Designing a nanobody against a Ferrimonas Hpt domain

The nanobody covers a helical surface of an Hpt domain-containing protein from Ferrimonas, where nonpolar side chains lie among polar and charged ones. All structures and outcomes here are computed, and none is measured by experiment.

Target: MAVILNETCIDNLAADAGEDLLGELITVFIDEMEHRQEQVREANVMGQYQELAHSIKGSALTFGADALAEIAKEIEHRSKDQDQEVTAKLPELELCLKQTREQYQNYLNKLP

Starting nanobody and first lead: QVQLQESGGGLVQAGGSLRLSCAASRSLPGISFANWYRQPPGMQRELVATILSSDKLKYADSVKGRFTISRDRARNTVYLQMNSLKPEDTGVYYCNAFGRNPEDGRYYFYWGQGTQVTVSS

Predicted complex (target, then binder):
């Protein structure tokens, strides 16, 4: 089962950026996920689902949001294939976006 | 494959001013936040200034009041205005930015190649 927040990935980001900037990295991700959540609610065509899922997947992989990355990957694939059943997956994506934002916000709040 | 290109460095007298630019290529269409670092001769690279994704600004103590970081989002360019320059400001200045690559959707840190700033007394 994929994790919501992969701490190893976060540790690697902190090593690359320096610990002083880790909070800003997490903030960038949280703000993007908030924006994506709004876009998912407004999306209504396959091309929009594909583009949103592609972007969410890339961001999730960067920040270690592995559960979110898995859902986004599935939606990207189904949208690319014009699979109309992809719309049944959108509530799962929205829930995972919410859970991911909450976990990353909690992580951010605990930083020194 | 240059994603960030610095310009504006050079030789200047103490007390003078320089404005550095860091232009992002079209293949890096957005910068979330950016930094300027400098590497003085024989020393380690040090953080000079940061512009956060919110446009809030941070500075190293050694440059507060003299340096200003800014950006032009439309031109996808970050600037460092350096006033009241001192010989100890001499070094190679590097632009560093965190941005999303649209091809894979992932975020990366990008570095420029650096621009030399030399402040003579």
């Amino acid at each position: 089962m994929a994790v919501i927040l992969n701490e190893t990935c976060i540790d690697n980001l902190a090593a690359d950026a320096g610990e002083d900037l880790l909070g800003e990295l997490i903030t960038v991700f949280i703000d993007e996920m908030e924006h994506r959540q709004e876009q998912v609610r407004e999306a209504n065509v396959m091309g929009q689902y594909q583009e949103l899922a592609h972007s969410i997947k890339g961001s999730a992989l960067t920040f270690g949001a592995d559960a979110l990355a898995e859902i986004a990957k599935e939606i990207e694939h189904r949208s690319k294939d014009q699979d109309q059943e992809v719309t049944a997956k959108l509530p799962e994506l929205e829930l995972c976006l919410k859970q991911t934002r909450e976990q990353y916000q909690n992580y951010l709040n605990k930083l020194p | 494959q240059v994603q960030l290109q610095e310009s504006g460095g050079g030789l200047v007298q103490a007390g003078g001013s320089l404005r550095l630019s860091c232009a992002a290529s079209r293949s890096l269409p957005g910068i979330s936040f950016a930094n300027w670092y400098r590497q003085p001769p024989g020393m380690q690279r040090e953080l000079v200034a940061t512009i956060l994704s919110s446009d809030k600004l941070k500075y190293a103590d050694s440059v507060k009041g003299r340096f200003t970081i800014s950006r032009d989002r439309a031109r996808n360019t970050v600037y460092l205005q350096m006033n009241s320059l001192k010989p100890e400001d001499t070094g190679v200045y590097y632009c560093n930015a965190f941005g999303r690559n649209p091809e894979d959707g992932r975020y990366y840190f990008y570095w420029g190649q650096g621009t030399q700033v030399t402040v003579s007394s």

Numbering is sequential along each chain. Target residues are marked as such, and all others are the nanobody's.

Problem. N35 grazes target L21, F98 packs against target L25 and F63, R100 hydrogen-bonds to target S55, and R106 rests on target G58 and L61. What does N35→I/F98→I/R100→Y/R106→Q do?

Solution. It is predicted to impair binding greatly. No reliable pose emerges, so the cause is uncertain, though three interface side chains in CDR3 are replaced at once.

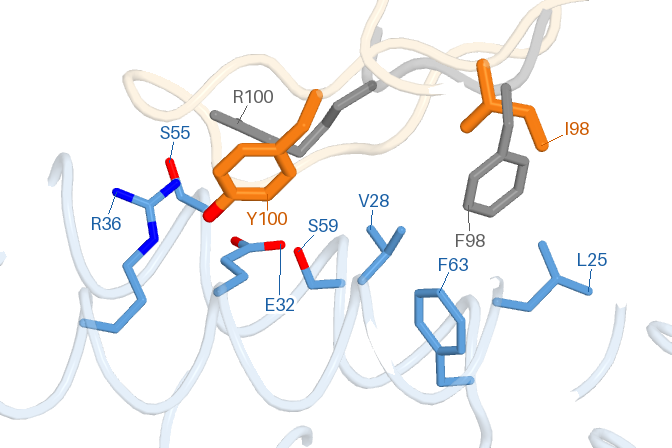
F98→I and R100→Y, overlaid on the earlier pose near target L25, S55 and F63, with old side chains gray, new ones orange and target residues blue. These views use one predicted model apiece and draw its polar contacts as dashes; the description keeps to bonds found in a majority of the models.

Problem. S32 touches target V28, F33 covers target L21, E24, L25 and V28, K58 has no steady partner, and G105 makes a backbone hydrogen bond with target S59. How does S32→Q/F33→I/K58→R/G105→A fare?

Solution. This is a predicted gain, and all four changes enter the current lead. Q32 meets target V28, I33 target E24 and V28, and A105 target H54. R58 forms a salt bridge with target E24, which loses its hydrogen bonds to S53. R100 now pairs with target E32 and hydrogen-bonds to target S59 and the backbone of target S55. The charge pairs plausibly help, but no change is isolated.

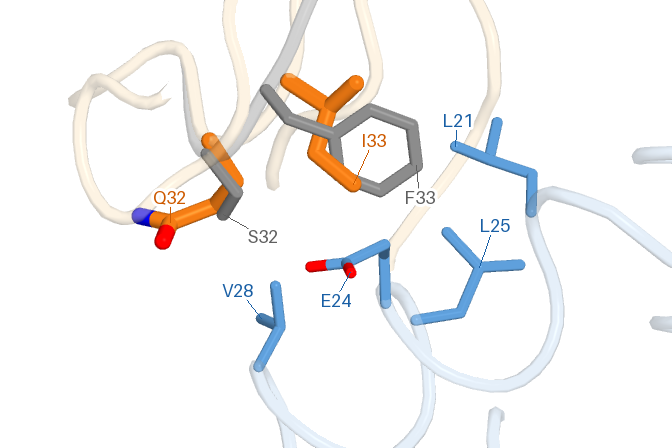
F33→I and S32→Q beside target L21, E24, L25 and V28.

Problem. I33 and L52 touch target E24, and R106 lies on target G58 and L61. Y107 packs against target V28, E32, S59, T62 and F63, hydrogen-bonding to target E32 and, through backbone, target T62. What follows from I33→L/L52→I/R106→I/Y107→H?

Solution. The mutant is predicted to bind far more weakly. H107 keeps only target S59 and T62, L33 loses target V28, I106 loses target L61, and R100's polar bonds vanish. Histidine probably cannot span the tyrosine's site.

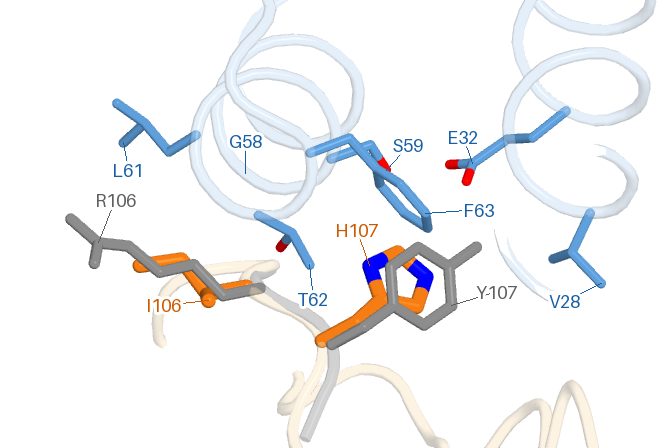
Y107→H and R106→I near target E32, L61, T62 and F63.

Problem. R58 pairs with target E24, D104 brushes target H54 and G58, R106 touches target L61, and Y107 reaches from target V28 to F63. What about R58→K/D104→E/R106→I/Y107→V?

Solution. A large loss is predicted, with no trustworthy pose. Valine lacks both ring and hydroxyl, making position 107 one suspect.

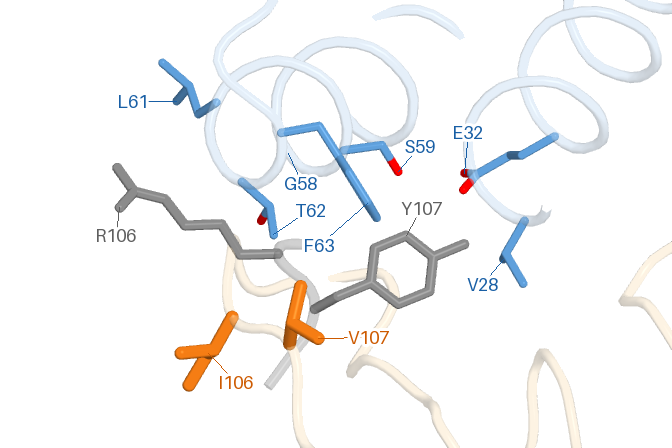
Y107→V and R106→I near target V28, E32, L61 and F63.

Problem. L52 packs against target E24, and F109 against target A17 and L25. Is L52→Q/F109→R favorable?

Solution. It is computed to be strongly unfavorable. Q52 hardly reaches target E24, and R109 keeps only target A17, while I33 picks up target L25. A charged group likely suits this nonpolar patch poorly.

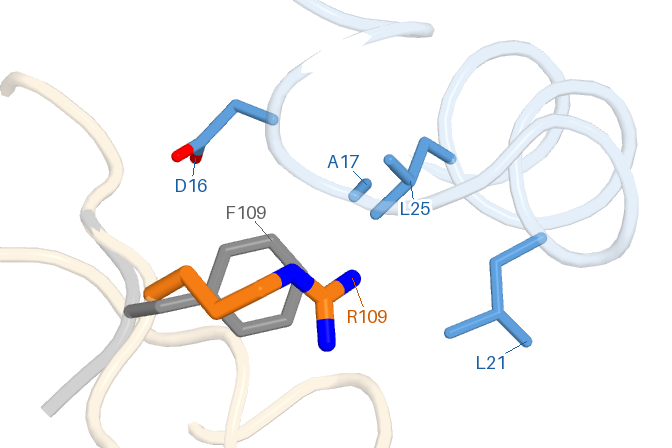
F109→R beside target A17, L21 and L25.

Problem. L28, in CDR1, has no steady target contact, and E103, in CDR3, makes a backbone hydrogen bond to target H54. What happens with L28→S/E103→I?

Solution. The pair is predicted to improve binding and joins the current lead. S28 stays clear of the target and I103 keeps the same bond, so the contacts do not explain the gain. Shedding a negative charge near an acidic target may contribute.

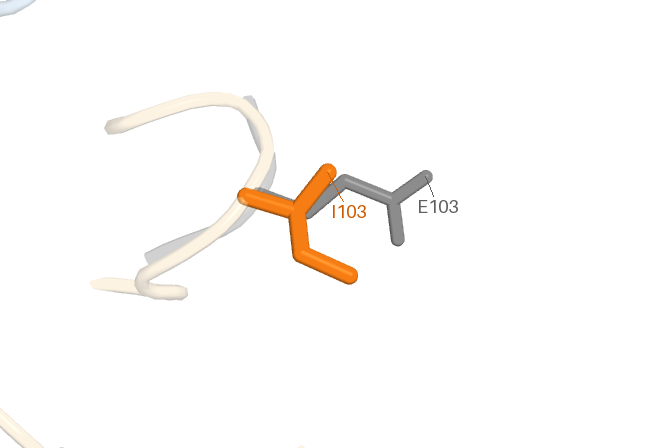
E103→I, with no target residue close enough to draw.

Problem. In the current lead, I33 touches target L21 and E24, S53 skims target V28, R106 meets target G58, and Y107 bonds to target E32. How does I33→E/S53→G/R106→K/Y107→S compare?

Solution. It is far inferior by the score, and its pose is unresolved. Glutamate could repel target E24, and serine would leave much of the tyrosine's site empty.

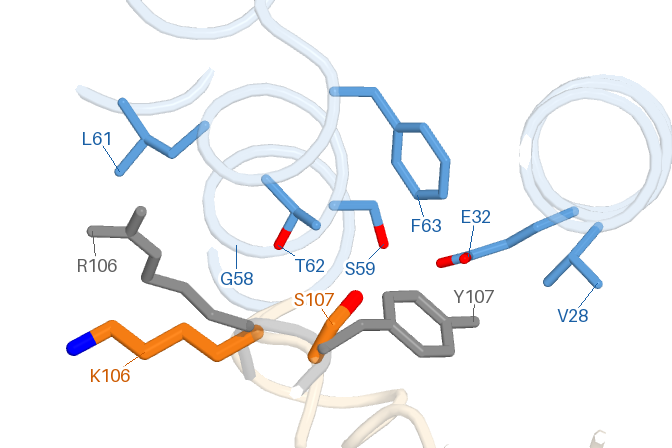
Y107→S and R106→K, overlaid on the earlier pose near target E32, G58 and F63.

Problem. S53 lightly touches target V28, and R58 pairs with target E24. What comes of S53→G/R58→L in CDR2?

Solution. Predicted binding is much weaker. Neither new residue holds a contact, although Y37 gains a hydrogen bond to the backbone of target A17 and F109 reaches target D16. The lost salt bridge is a likely contributor, and glycine may also loosen the loop.

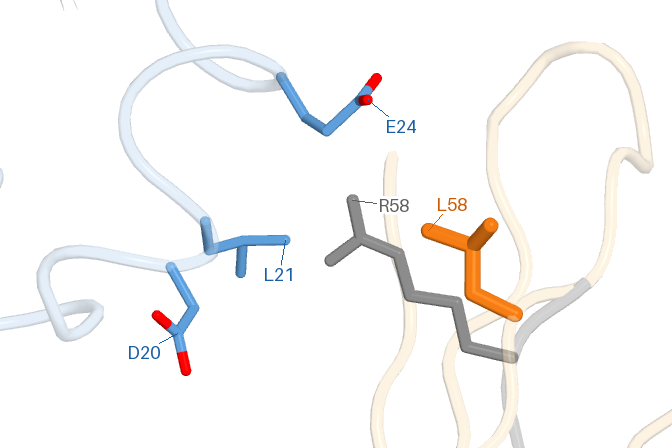
R58→L near target D20, L21 and E24.

Problem. I33 and, faintly, N35 touch target L21, while I33, L52 and R58 meet target E24. Where does I33→V/N35→D/L52→R/R58→N rank?

Solution. The prediction is a large loss. V33 and D35 miss target L21, N58 has no partner, and Y107 loses target S59. S53 regains hydrogen bonds to target E24, but R52 only packs there, suggesting that a nearby arginine cannot simply replace R58.

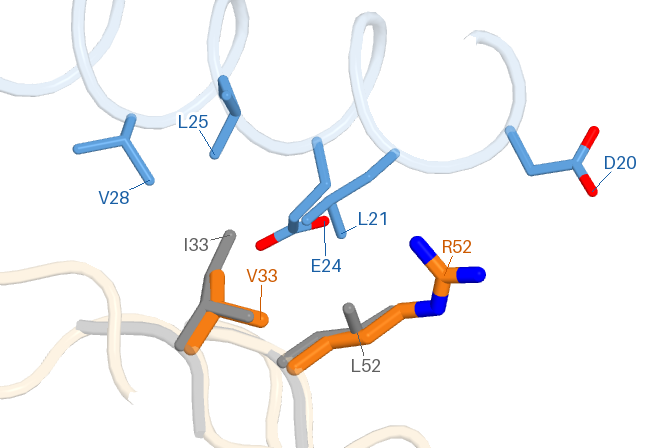
I33→V and L52→R near target L21, E24 and V28.

Problem. N35 grazes target L21, S53 skims target V28, R58 pairs with target E24, and A105 rests on target H54 and S55. What does N35→L/S53→R/R58→H/A105→P bring?

Solution. It is computed to be highly unfavorable. R53 gains a salt bridge with target D31, but L35 and H58 lack partners. P105 sits on target H54 and G58, and I103 loses its backbone bond, perhaps because proline constrains the loop.

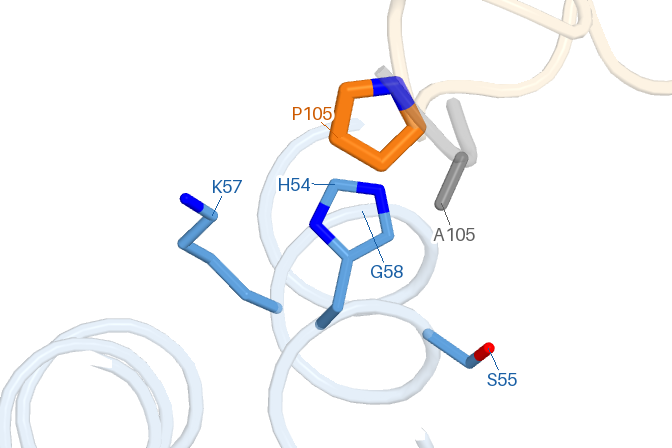
A105→P beside target H54, S55 and G58.

Problem. L52 touches target E24, F98 target L25 and F63, R106 target G58 and L61, and Y107 target V28 and F63, among others. What is the effect of L52→R/F98→Y/R106→G/Y107→W?

Solution. The mutant is predicted to bind much more weakly, and no dependable pose is found. Keeping rings at 98 and 107 is not enough here, though either of the other changes could be responsible.

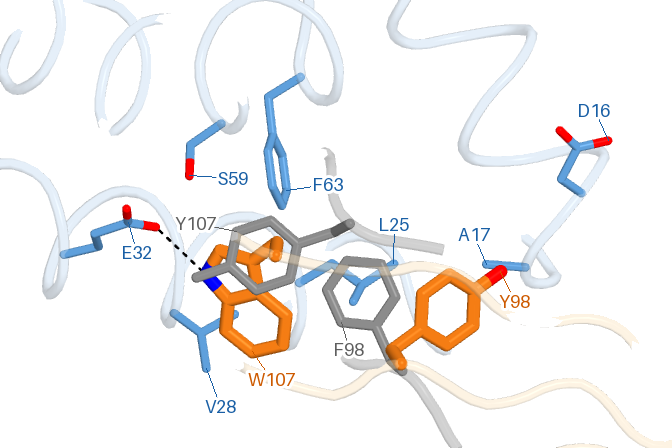
Y107→W and F98→Y near target L25, V28, E32 and F63.

Problem. R100 and Y107 bond to target E32, I103 to target H54, and F109 covers target A17, L21 and L25. How does R100→K/I103→Y/Y107→K/F109→L do?

Solution. It is predicted to impair binding severely. Its placement is uncertain, but losing the rings at 107 and 109 could leave the target's nonpolar patch poorly covered.

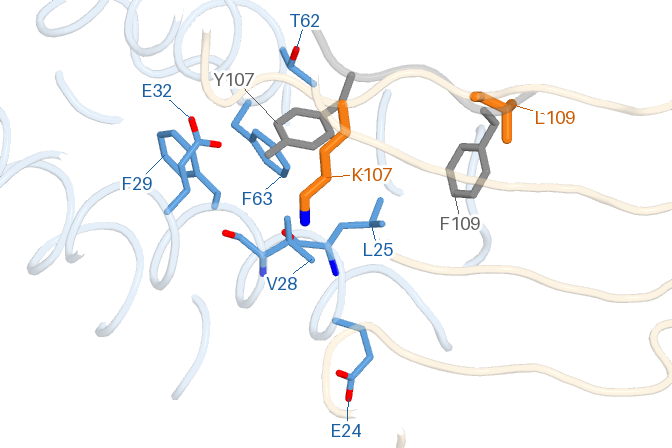
Y107→K and F109→L, overlaid on the earlier pose near target L25, V28 and F63.

Problem. S53 skims target V28, R58 and R100 pair with target E24 and E32 respectively, and I103 bonds to target H54. What results from S53→A/R58→H/R100→S/I103→V?

Solution. This is a predicted loss. A53 and V103 preserve the old contacts, while H58 and S100 make none, which points to the missing salt bridges. The contacts do not explain why it costs less than S53→G/R58→L.

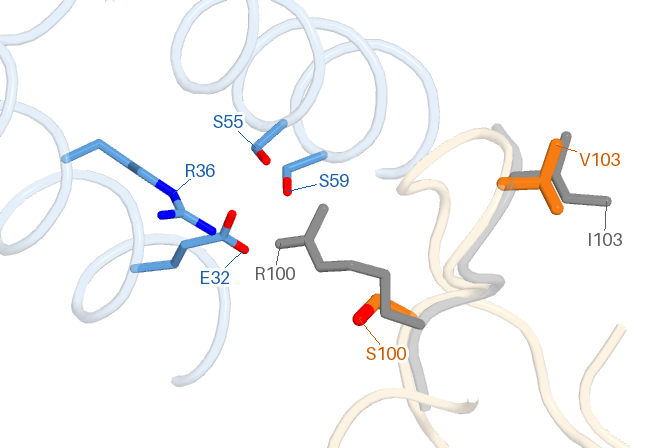
R100→S and I103→V near target E32, R36, S55 and S59.

Problem. I103 has its backbone bond to target H54, and D104 brushes target H54 and G58. Which way does I103→T/D104→L go?

Solution. It is inferior by the score. Both positions keep their contacts, but R100 loses its bond to the backbone of target S55, possibly through a small shift of the loop.

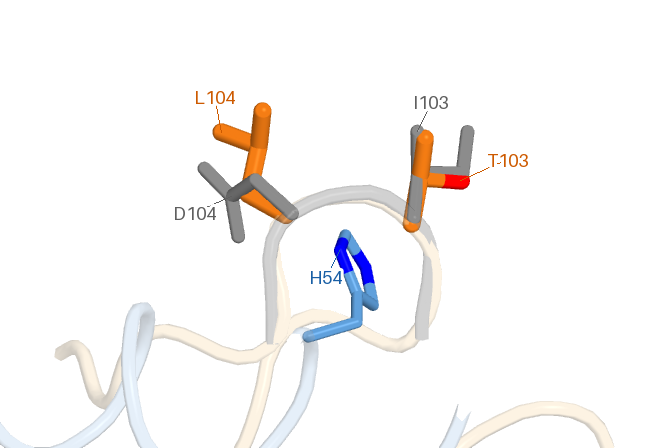
I103→T and D104→L near target H54.

Problem. Q32 touches target V28, I103 target H54, A105 target H54 and S55, and R106 target G58 and L61. What about Q32→N/I103→A/A105→V/R106→S?

Solution. Binding is predicted to weaken sharply. N32 and V105 keep their partners, but A103 loses its bond and S106 merely brushes target G58 and T62. Serine is probably too short to reach target L61.

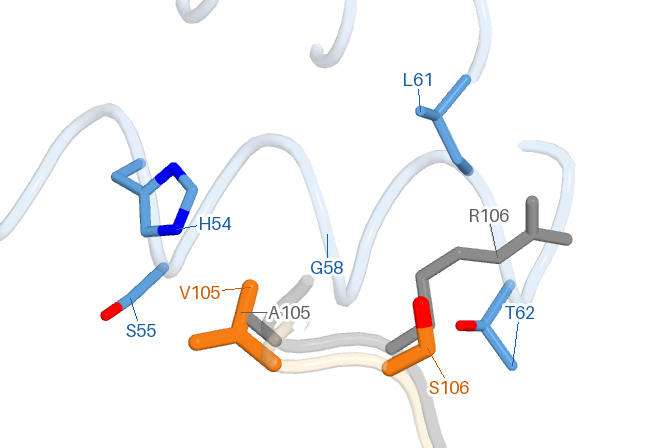
A105→V and R106→S near target H54, S55, G58 and L61.

Problem. R100 bonds to target E32, S55 and S59, close to the like-charged target R36, and A105 packs against target H54 and S55. How does R100→Y/A105→G fare?

Solution. The result is a large predicted loss. G105 recovers its backbone bond with target S59, but Y100 bonds only to target S55. Arginine's salt bridge seems worth more than relief from the nearby positive charge.

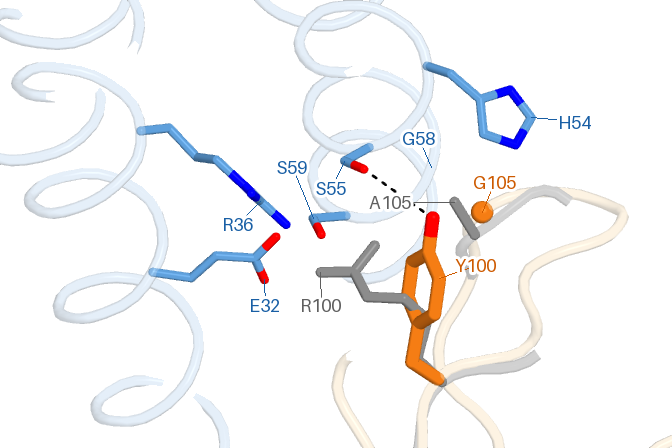
R100→Y and A105→G near target E32, R36, S55 and S59.

Problem. N35 grazes target L21, and Y107 packs against target V28, S59, T62 and F63 while bonding to target E32. What does N35→F/Y107→H do?

Solution. It is computed to be very unfavorable, with no credible pose. Histidine again may fail to fill the tyrosine's site, though a bulky F35 could also interfere.

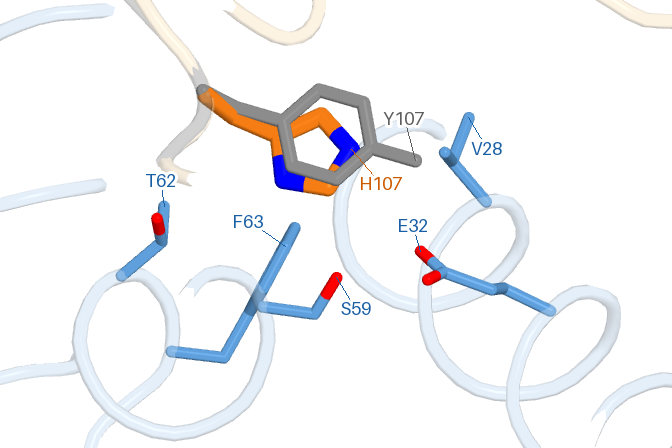
Y107→H, overlaid on the earlier pose near target V28, E32, T62 and F63.

Problem. L57 has no steady partner, R100 pairs with target E32, A105 touches target H54 and S55, and R106 lies on target G58 and L61. How does L57→T/R100→H/A105→G/R106→L compare?

Solution. It is predicted to bind more weakly. T57 stays free, H100 and G105 bond only to target S59, and L106 keeps both packing partners. The missing salt bridge is again a likely cost.

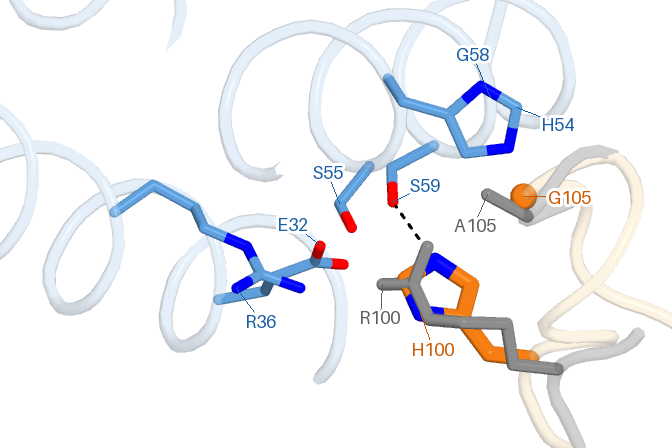
R100→H and A105→G near target E32, H54, S55 and S59.

The best design carries L28→S/S32→Q/F33→I/K58→R/E103→I/G105→A. It has a confidently modelled interface and is predicted to bind far more tightly than the start.

Final nanobody: QVQLQESGGGLVQAGGSLRLSCAASRSSPGIQIANWYRQPPGMQRELVATILSSDKLRYADSVKGRFTISRDRARNTVYLQMNSLKPEDTGVYYCNAFGRNPIDARYYFYWGQGTQVTVSS

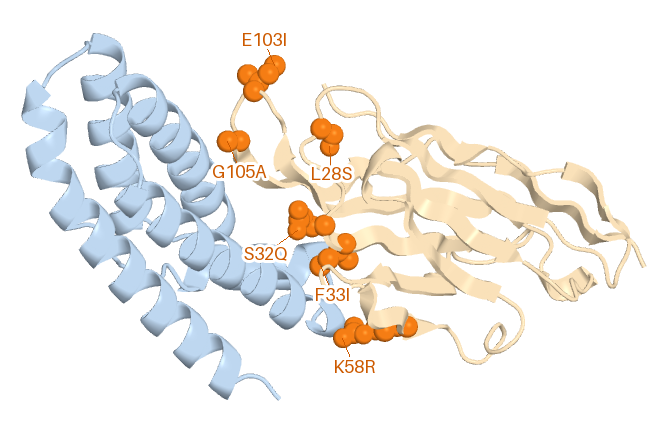
The final complex, with the target pale blue, the nanobody pale orange and side chains that differ from the start as orange spheres.

What does this target want? Since changes always come in groups, each preference is an inference. The predictions favor tyrosine at 107, with its ring on target V28 and F63 and a hydrogen bond to target E32, and phenylalanines at 98 and 109 over the nonpolar patch around target L25. They favor arginines at 58 and 100, paired with target E24 and E32. At the edges they favor nonpolar packing from I33 and L52, a small alanine at 105, and a side chain at 106 long enough to reach target L61. They disfavor mutants that replace Y107, give up either salt bridge, put charge on the nonpolar patch or disturb the CDR3 backbone beside target H54.